The target, a four helix bundle protein from Flavobacteriaceae: MNAYQLPVYKKALEIFKISSAVSSYFSDNRHVIEMELSSVPAHNYAGRLVTESLQLAPGIAGVMTARTKELQLKRIEKIRKAAKRIKSNCRNIEITGIKETEFLDLLRREILHFEHLISDWIHQNQKN

The starting design, a 64-residue minibinder: MTEEEKLEERLKKLFKEEKVDNKTASVIIHQVLIAKEIDPDATIDEGVEMAKIVVKIAKEIAAQ

In silico complex, binder last:
């Protein structure tokens, strides 16, 4: 089974698309790397949201290529930590006082679903 | 040639073949280098694979 067909991988792609939509709300035609370097907190958080969510799908692919169970679990834990940082970044963006939170609410719900899919995947993979 | 130089050379070849713009390429290089630093067990091939995935995602977003 390749990583591209896993539900958790597909959810990671959805999370990145939503993160990109959130970031575009703040972008004012800035590229994501310019936003991550910005001294304006909202722009910095939006840039980080995109760059951190970008690592989820490749991280999942890295779990599938891990040669040992120990490495596999180590990489899965890094994905869980990345999901937590994305949630924290959503909160940071919200604290900056934006009024339009619909995409942030959607993103938080998708991250929760992602965490469930990660747990199911680990459970199934460790049993087999 | 260092491991990082080998990785960078392979990434530059990928970006040329896929016609990735310079700003996007910079983000991808940054992401791959961070991932390799955090995961010292990551191989050059795994770094290139990460870059291929990110290029694919970037193209899907641009097509919308």
């Amino acid at each position: 089974m390749n990583a591209y067909q896993l539900p958790v991988y597909k959810k990671a792609l959805e999370i990145f698309k939503i993160s990109s939509a959130v970031s575009s709300y703040f972008s004012d035609n800035r590229h994501v790397i310019e936003m991550e370097l910005s001294s304006v907190p909202a722009h910095n958080y939006a840039g980080r949201l995109v760059t951190e969510s970008l690592q989820l799908a490749p991280g999942i692919a890295g779990v599938m290529t891990a040669r040992t169970k120990e490495l596999q679990l180590k990489r899965i834990e890094k994905i869980r930590k990345a999901a937590k940082r994305i949630k924290s970044n959503c909160r940071n963006i919200e604290i900056t006082g934006i009024k339009e939170t619909e995409f942030l609410d959607l993103l938080r719900r998708e991250i929760l679903h992602f965490e469930h899919l990660i747990s199911d995947w680990i459970h199934q993979n460790q049993k087999n | 040639m260092t491991e990082e130089e080998k990785l960078e050379e392979r990434l530059k070849k990928l970006f040329k073949e896929e016609k990735v713009d310079n700003k996007t390429a910079s983000v991808i290089i940054h992401q791959v280098l961070i991932a390799k630093e955090i995961d010292p067990d990551a191989t050059i091939d795994e770094g290139v694979e990460m870059a291929k995935i990110v290029v694919k995602i970037a193209k899907e977003i641009a097509a919308q």

The site lay mostly on the target's helices. Binder helix 3 ran across a largely nonpolar stretch formed by target L13, F16, L54 and P58, while helix 2 met target H31, I33 and Q55. Acidic binder residues paired with target K74 and R75. All structures and outcomes here were computed from predicted interfaces, not measured.

## Variant 1: M50D

Binder M50, in helix 3, rested against target P58. My guess from the modelling is that M50D greatly weakened binding. No reliable pose emerged, perhaps because burying a charge against proline's nonpolar ring is costly.

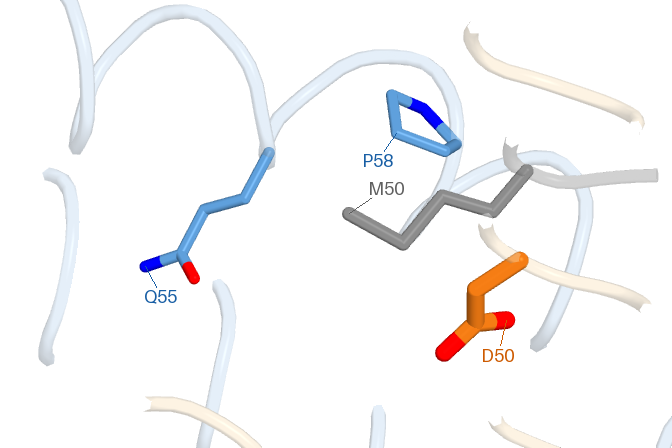
M50D near target Q55 and P58, with the old side chain gray, the new one orange and target residues blue. Here and below, any dashes link polar atoms that lie close in one sampled model; some don't hold up in repeat predictions, and the text doesn't count them.

## Variant 2: M50L and A51G

These swaps replaced the same methionine and its neighbour A51, which had no steady target contact. The variant was predicted to bind far less strongly than the working design, and again could not be placed with confidence. Branched leucine may have fitted poorly, or glycine may have loosened the helix.

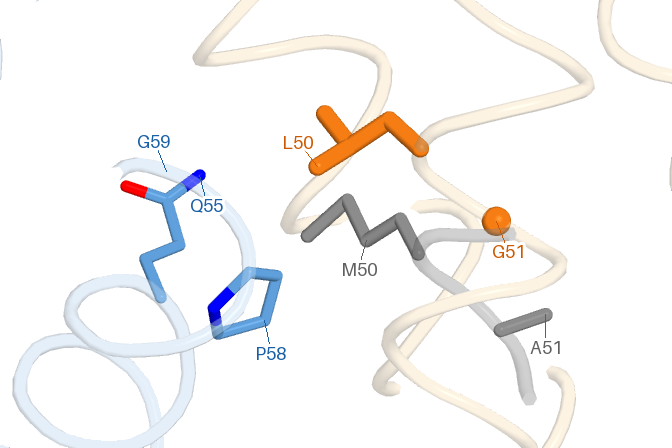
M50L and A51G near target Q55, P58 and G59.

## Variant 3: I38R and A42K

Binder I38, in helix 2, leaned on target K78 and hydrogen-bonded to it through the backbone; loop residue A42 grazed target R75. With both swaps, the modelled binder appeared to bind much more tightly.

R38 kept the backbone bond and formed a salt bridge with target E52, despite the positive target R85 nearby. K42 still only brushed target R75, while binder D39 gained contact with target K78. The new bridge was a plausible cause, though neither swap was made alone. Both entered the working design.

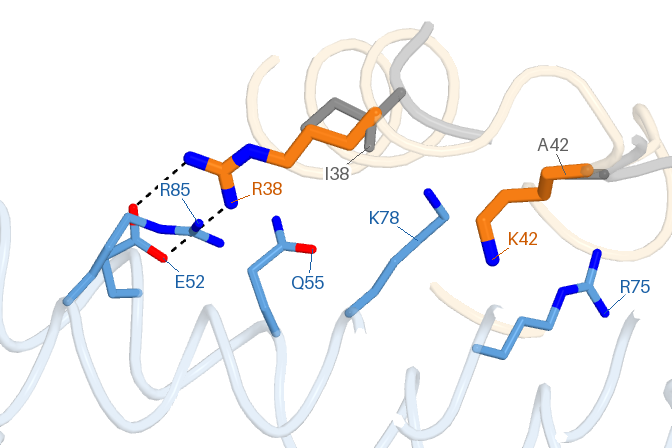
I38R and A42K near target E52, R75, K78 and R85.

## Variant 4: V27A

Binder V27, in helix 2, nestled against target H31, V32 and I33. The prediction suggested that V27A weakened binding. Alanine reached only I33, so it was probably too small to cover this patch.

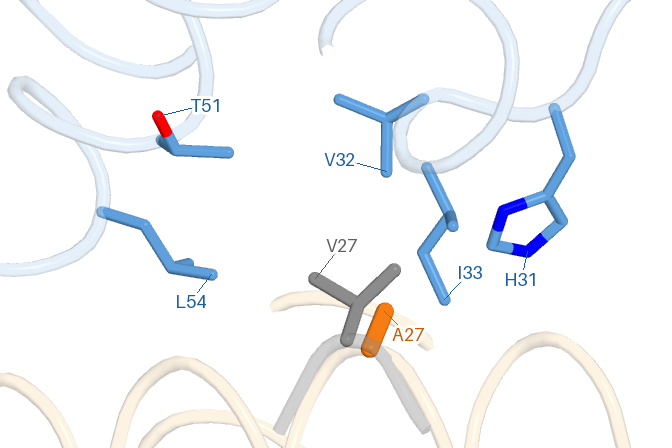
V27A near target H31, V32 and I33.

## Variant 5: V27L and T43E

The same valine was swapped along with binder T43, a loop residue without a steady target partner. The variant seemed, in the model, to bind about as strongly as the working design. L27 traded valine's contacts for target L54, and binder D41 stopped packing against target L71. Gains and losses may have cancelled, and neither swap was kept.

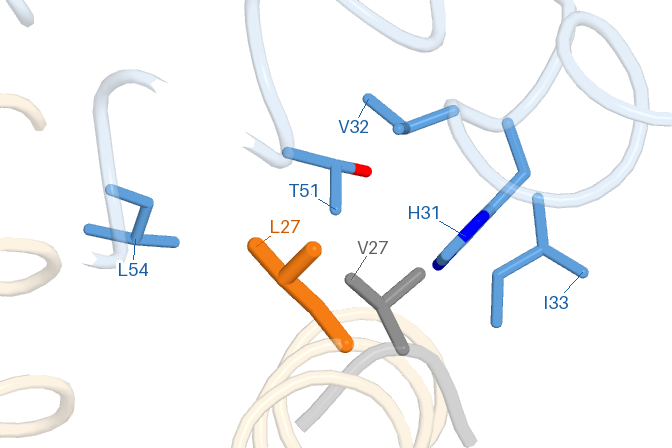
V27L near target H31, V32, I33 and L54.

## Variant 6: T43D

Binder T43, which lacked lasting target contacts, was next changed alone. With T43D, the binder was predicted to hold about as tightly. Aspartate found no partner either, which probably explained the result, and threonine stayed.

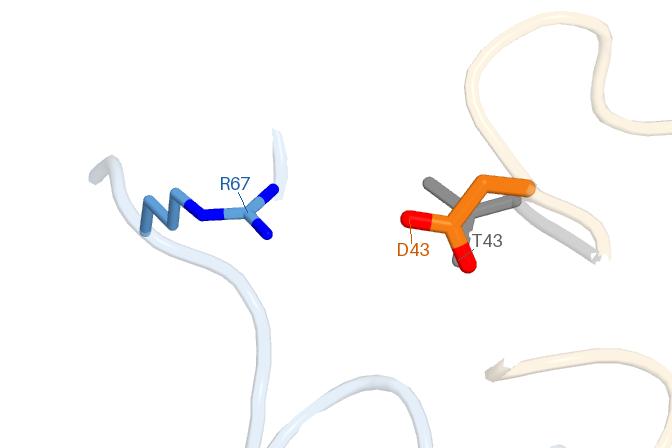
T43D shown with target R67.

## Variant 7: Q31F

Binder Q31, in helix 2, touched target T51 and hydrogen-bonded to target Q55 through both side chain and backbone. My reading of the prediction is that Q31F sharply weakened binding.

The ring touched target T51 and L54, and the backbone bond survived, but the side-chain bond was gone. Binder V27 also lost target I33, and binder E46 lost its bond to target T65. Extra nonpolar contact apparently could not replace a well-placed amide.

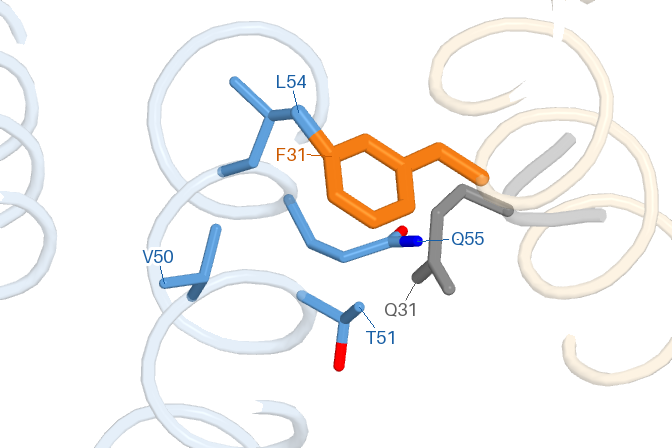
Q31F near target T51, L54 and Q55.

## Variant 8: R38H

Binder R38 paired with target E52, close to target R85. The R38H variant was computed to bind less strongly than the working design. Histidine retained the backbone bond to target K78 but lost the salt bridge. New helix 3 contacts with target Y4 and T65 did not compensate, suggesting that arginine's reach and charge mattered.

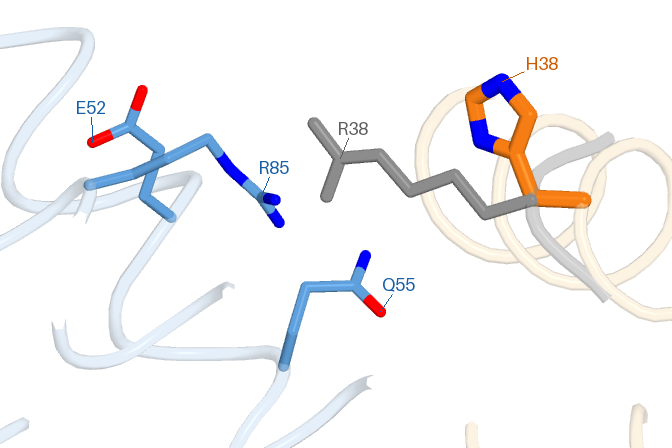
R38H near target E52, Q55 and R85.

## Variant 9: E46D

Binder E46, in helix 3, made a hydrogen bond to target T65 and a salt bridge with target R75. With E46D, the modelled binder appeared to bind less tightly. Aspartate kept only the bridge; one carbon shorter, it probably could not reach both partners.

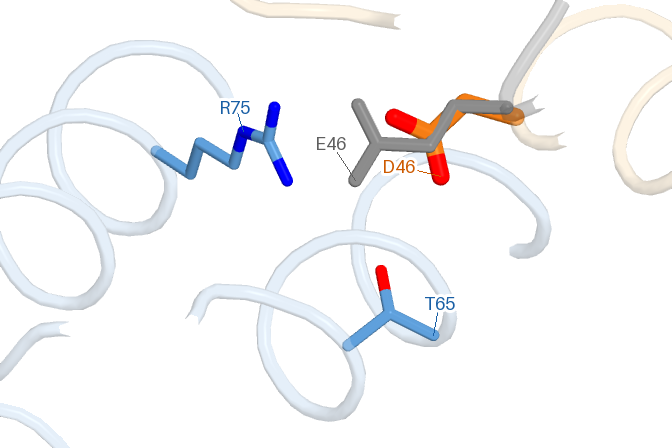
E46D near target T65 and R75.

## Variant 10: V27K and R38E

Binder V27 covered target H31, V32 and I33, while binder R38 bridged to target E52. Together, the swaps were predicted to weaken binding severely.

K27 touched only target I33, E38 lost the bridge, and binder D39 lost contact with target K78. Repulsion from target E52 and a charge on a largely nonpolar patch were both plausible costs, but their shares could not be separated.

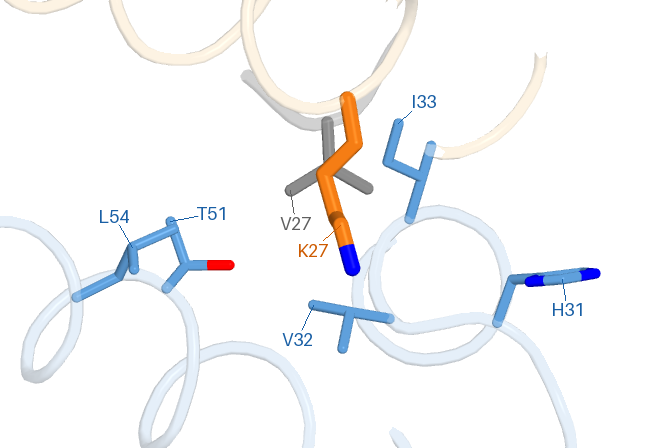
V27K near target H31, V32 and I33.

## Variant 11: E46Y

This swap replaced the binder glutamate linking target T65 and R75. In the model, the variant seemed to bind far less strongly than the working design. Tyrosine instead hydrogen-bonded to the backbone of target P58 and lay against target G62. Losing the charge pair as well as T65 may explain why it fared worse than aspartate.

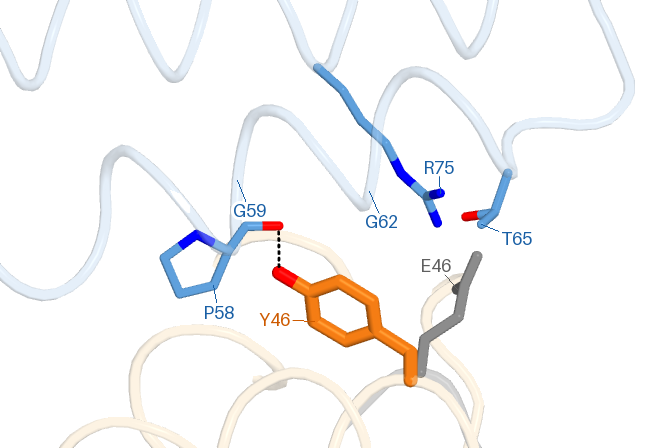
E46Y near target P58, G62, T65 and R75.

## Variant 12: A35D

Binder A35, in helix 2, only skimmed target Q55. With A35D, the binder was expected to bind less tightly.

Aspartate made no steady contact itself, but binder Q31 lost its backbone bond to target Q55, R38 its bridge to target E52, and D39 its packing against target K78. Although helix 3 gained contacts with target Y4 and T65, the larger, charged residue seemed to have unsettled its neighbours.

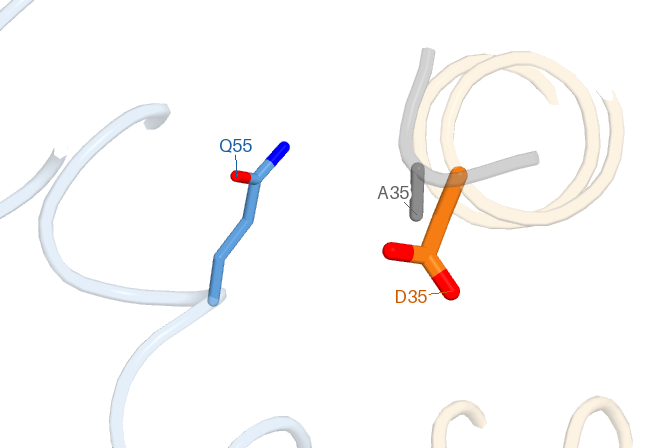
A35D near target Q55.

## Variant 13: I53M

Binder I53, in helix 3, sat against target P58. My guess from the model is that I53M left binding about unchanged. Methionine additionally reached target Y9 and A61, and binder K23 picked up target I33. The contacts did not explain the lack of gain, and the swap was dropped.

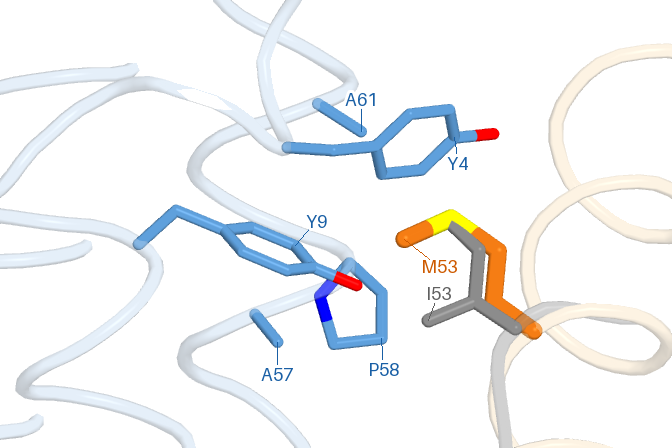
I53M near target Y9, P58 and A61.

## Variant 14: Q31R and E46F

Binder Q31 engaged target T51 and Q55, and binder E46 held target T65 and R75. This variant was predicted to bind much less strongly than the working design. It gave no trustworthy pose to inspect. Removing both polar anchors was a likely cause, consistent with earlier swaps at each position.

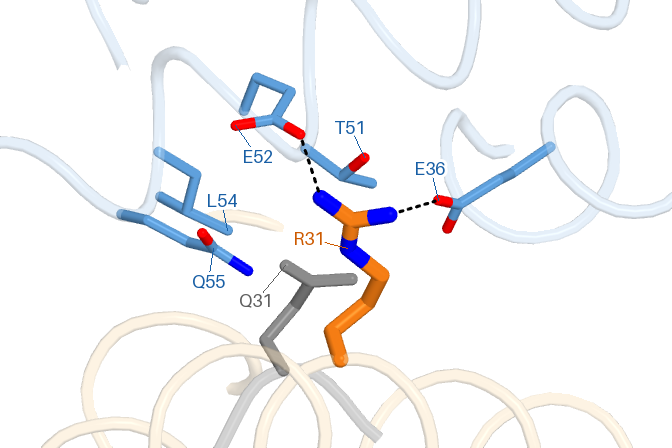
Q31R near target E36, T51, E52 and Q55.

## Variant 15: M50H

Binder M50 still lay against target P58. With M50H, the modelled binder appeared to bind more tightly, and the swap joined the working design.

Histidine kept that contact, while binder V27 lost target I33, so contacts alone did not explain the gain. A flat, mostly neutral ring may have suited proline better than the other side chains tried there.

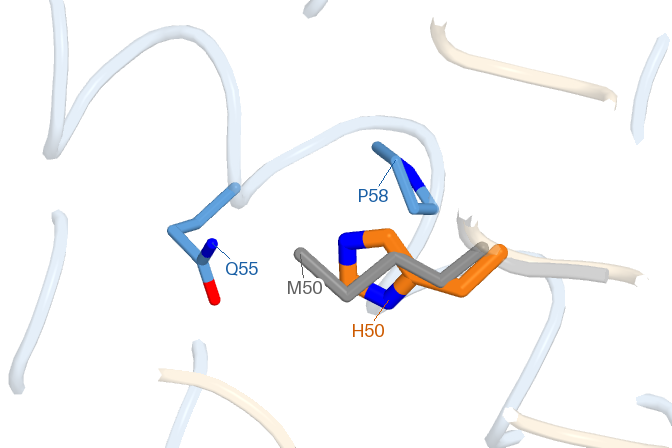
M50H near target Q55 and P58.

## Variant 16: A58L

Binder A58, in helix 3, had no consistent contact with the target. The prediction suggested that A58L strengthened binding. Leucine reached target F16, probably extending the hydrophobic patch formed by binder I57 and I61. The swap was carried forward.

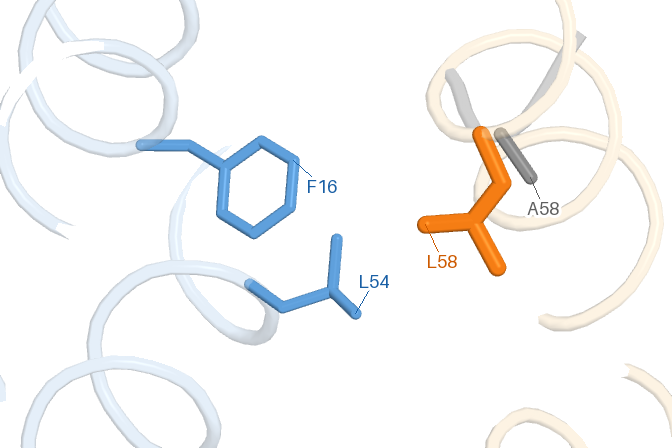
A58L near target F16 and L54.

## Variant 17: S26A and I61L

Binder S26, in helix 2, lightly touched target H31 and I33; I61, in helix 3, met target F16 and K17. The variant was computed to bind about as strongly as the working design. A26 remained peripheral, and L61 kept target F16 while trading target K17 for S20. Packing was probably equivalent, and neither swap was kept.

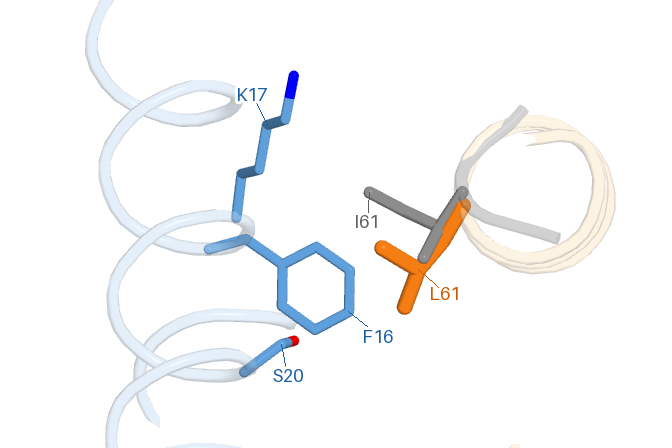
I61L near target F16, K17 and S20.

## What the target wants

The best design carried I38R, A42K, M50H and A58L, and was predicted to bind far more strongly than the start.

Its sequence: MTEEEKLEERLKKLFKEEKVDNKTASVIIHQVLIAKERDPDKTIDEGVEHAKIVVKILKEIAAQ

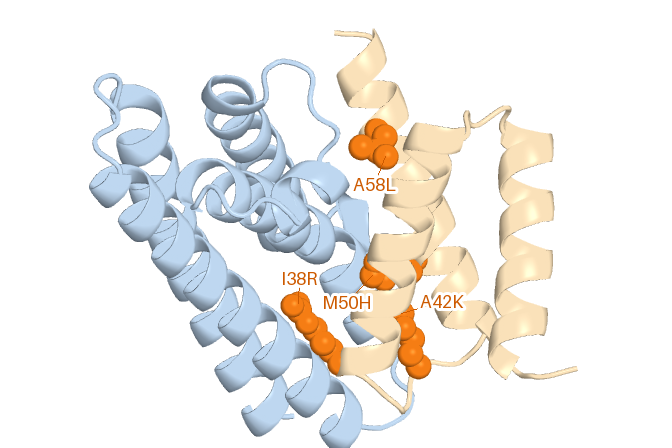
The final complex, with the target pale blue, the binder pale orange and side chains that differ from the start as orange spheres.

The predictions favored polar anchors of the right length and charge: binder Q31 for target Q55, R38 for target E52, and E46 for target T65 and R75. Binder D39 and D41 added salt bridges to target R75 and K74, though neither was varied.

For packing, they favored a medium nonpolar side chain at binder position 27, histidine at 50 against target P58, and leucine at 58 against target F16, alongside the hydrophobic binder residues V54, I57 and I61. Binder positions 26, 43, 53 and 61 tolerated the swaps tried without benefit.

The predictions argued against aspartate at binder positions 35 or 50, shrinking 27 or 46, giving up the positive charge at 38, and replacing the polar anchors at 31 or 46 with aromatic rings.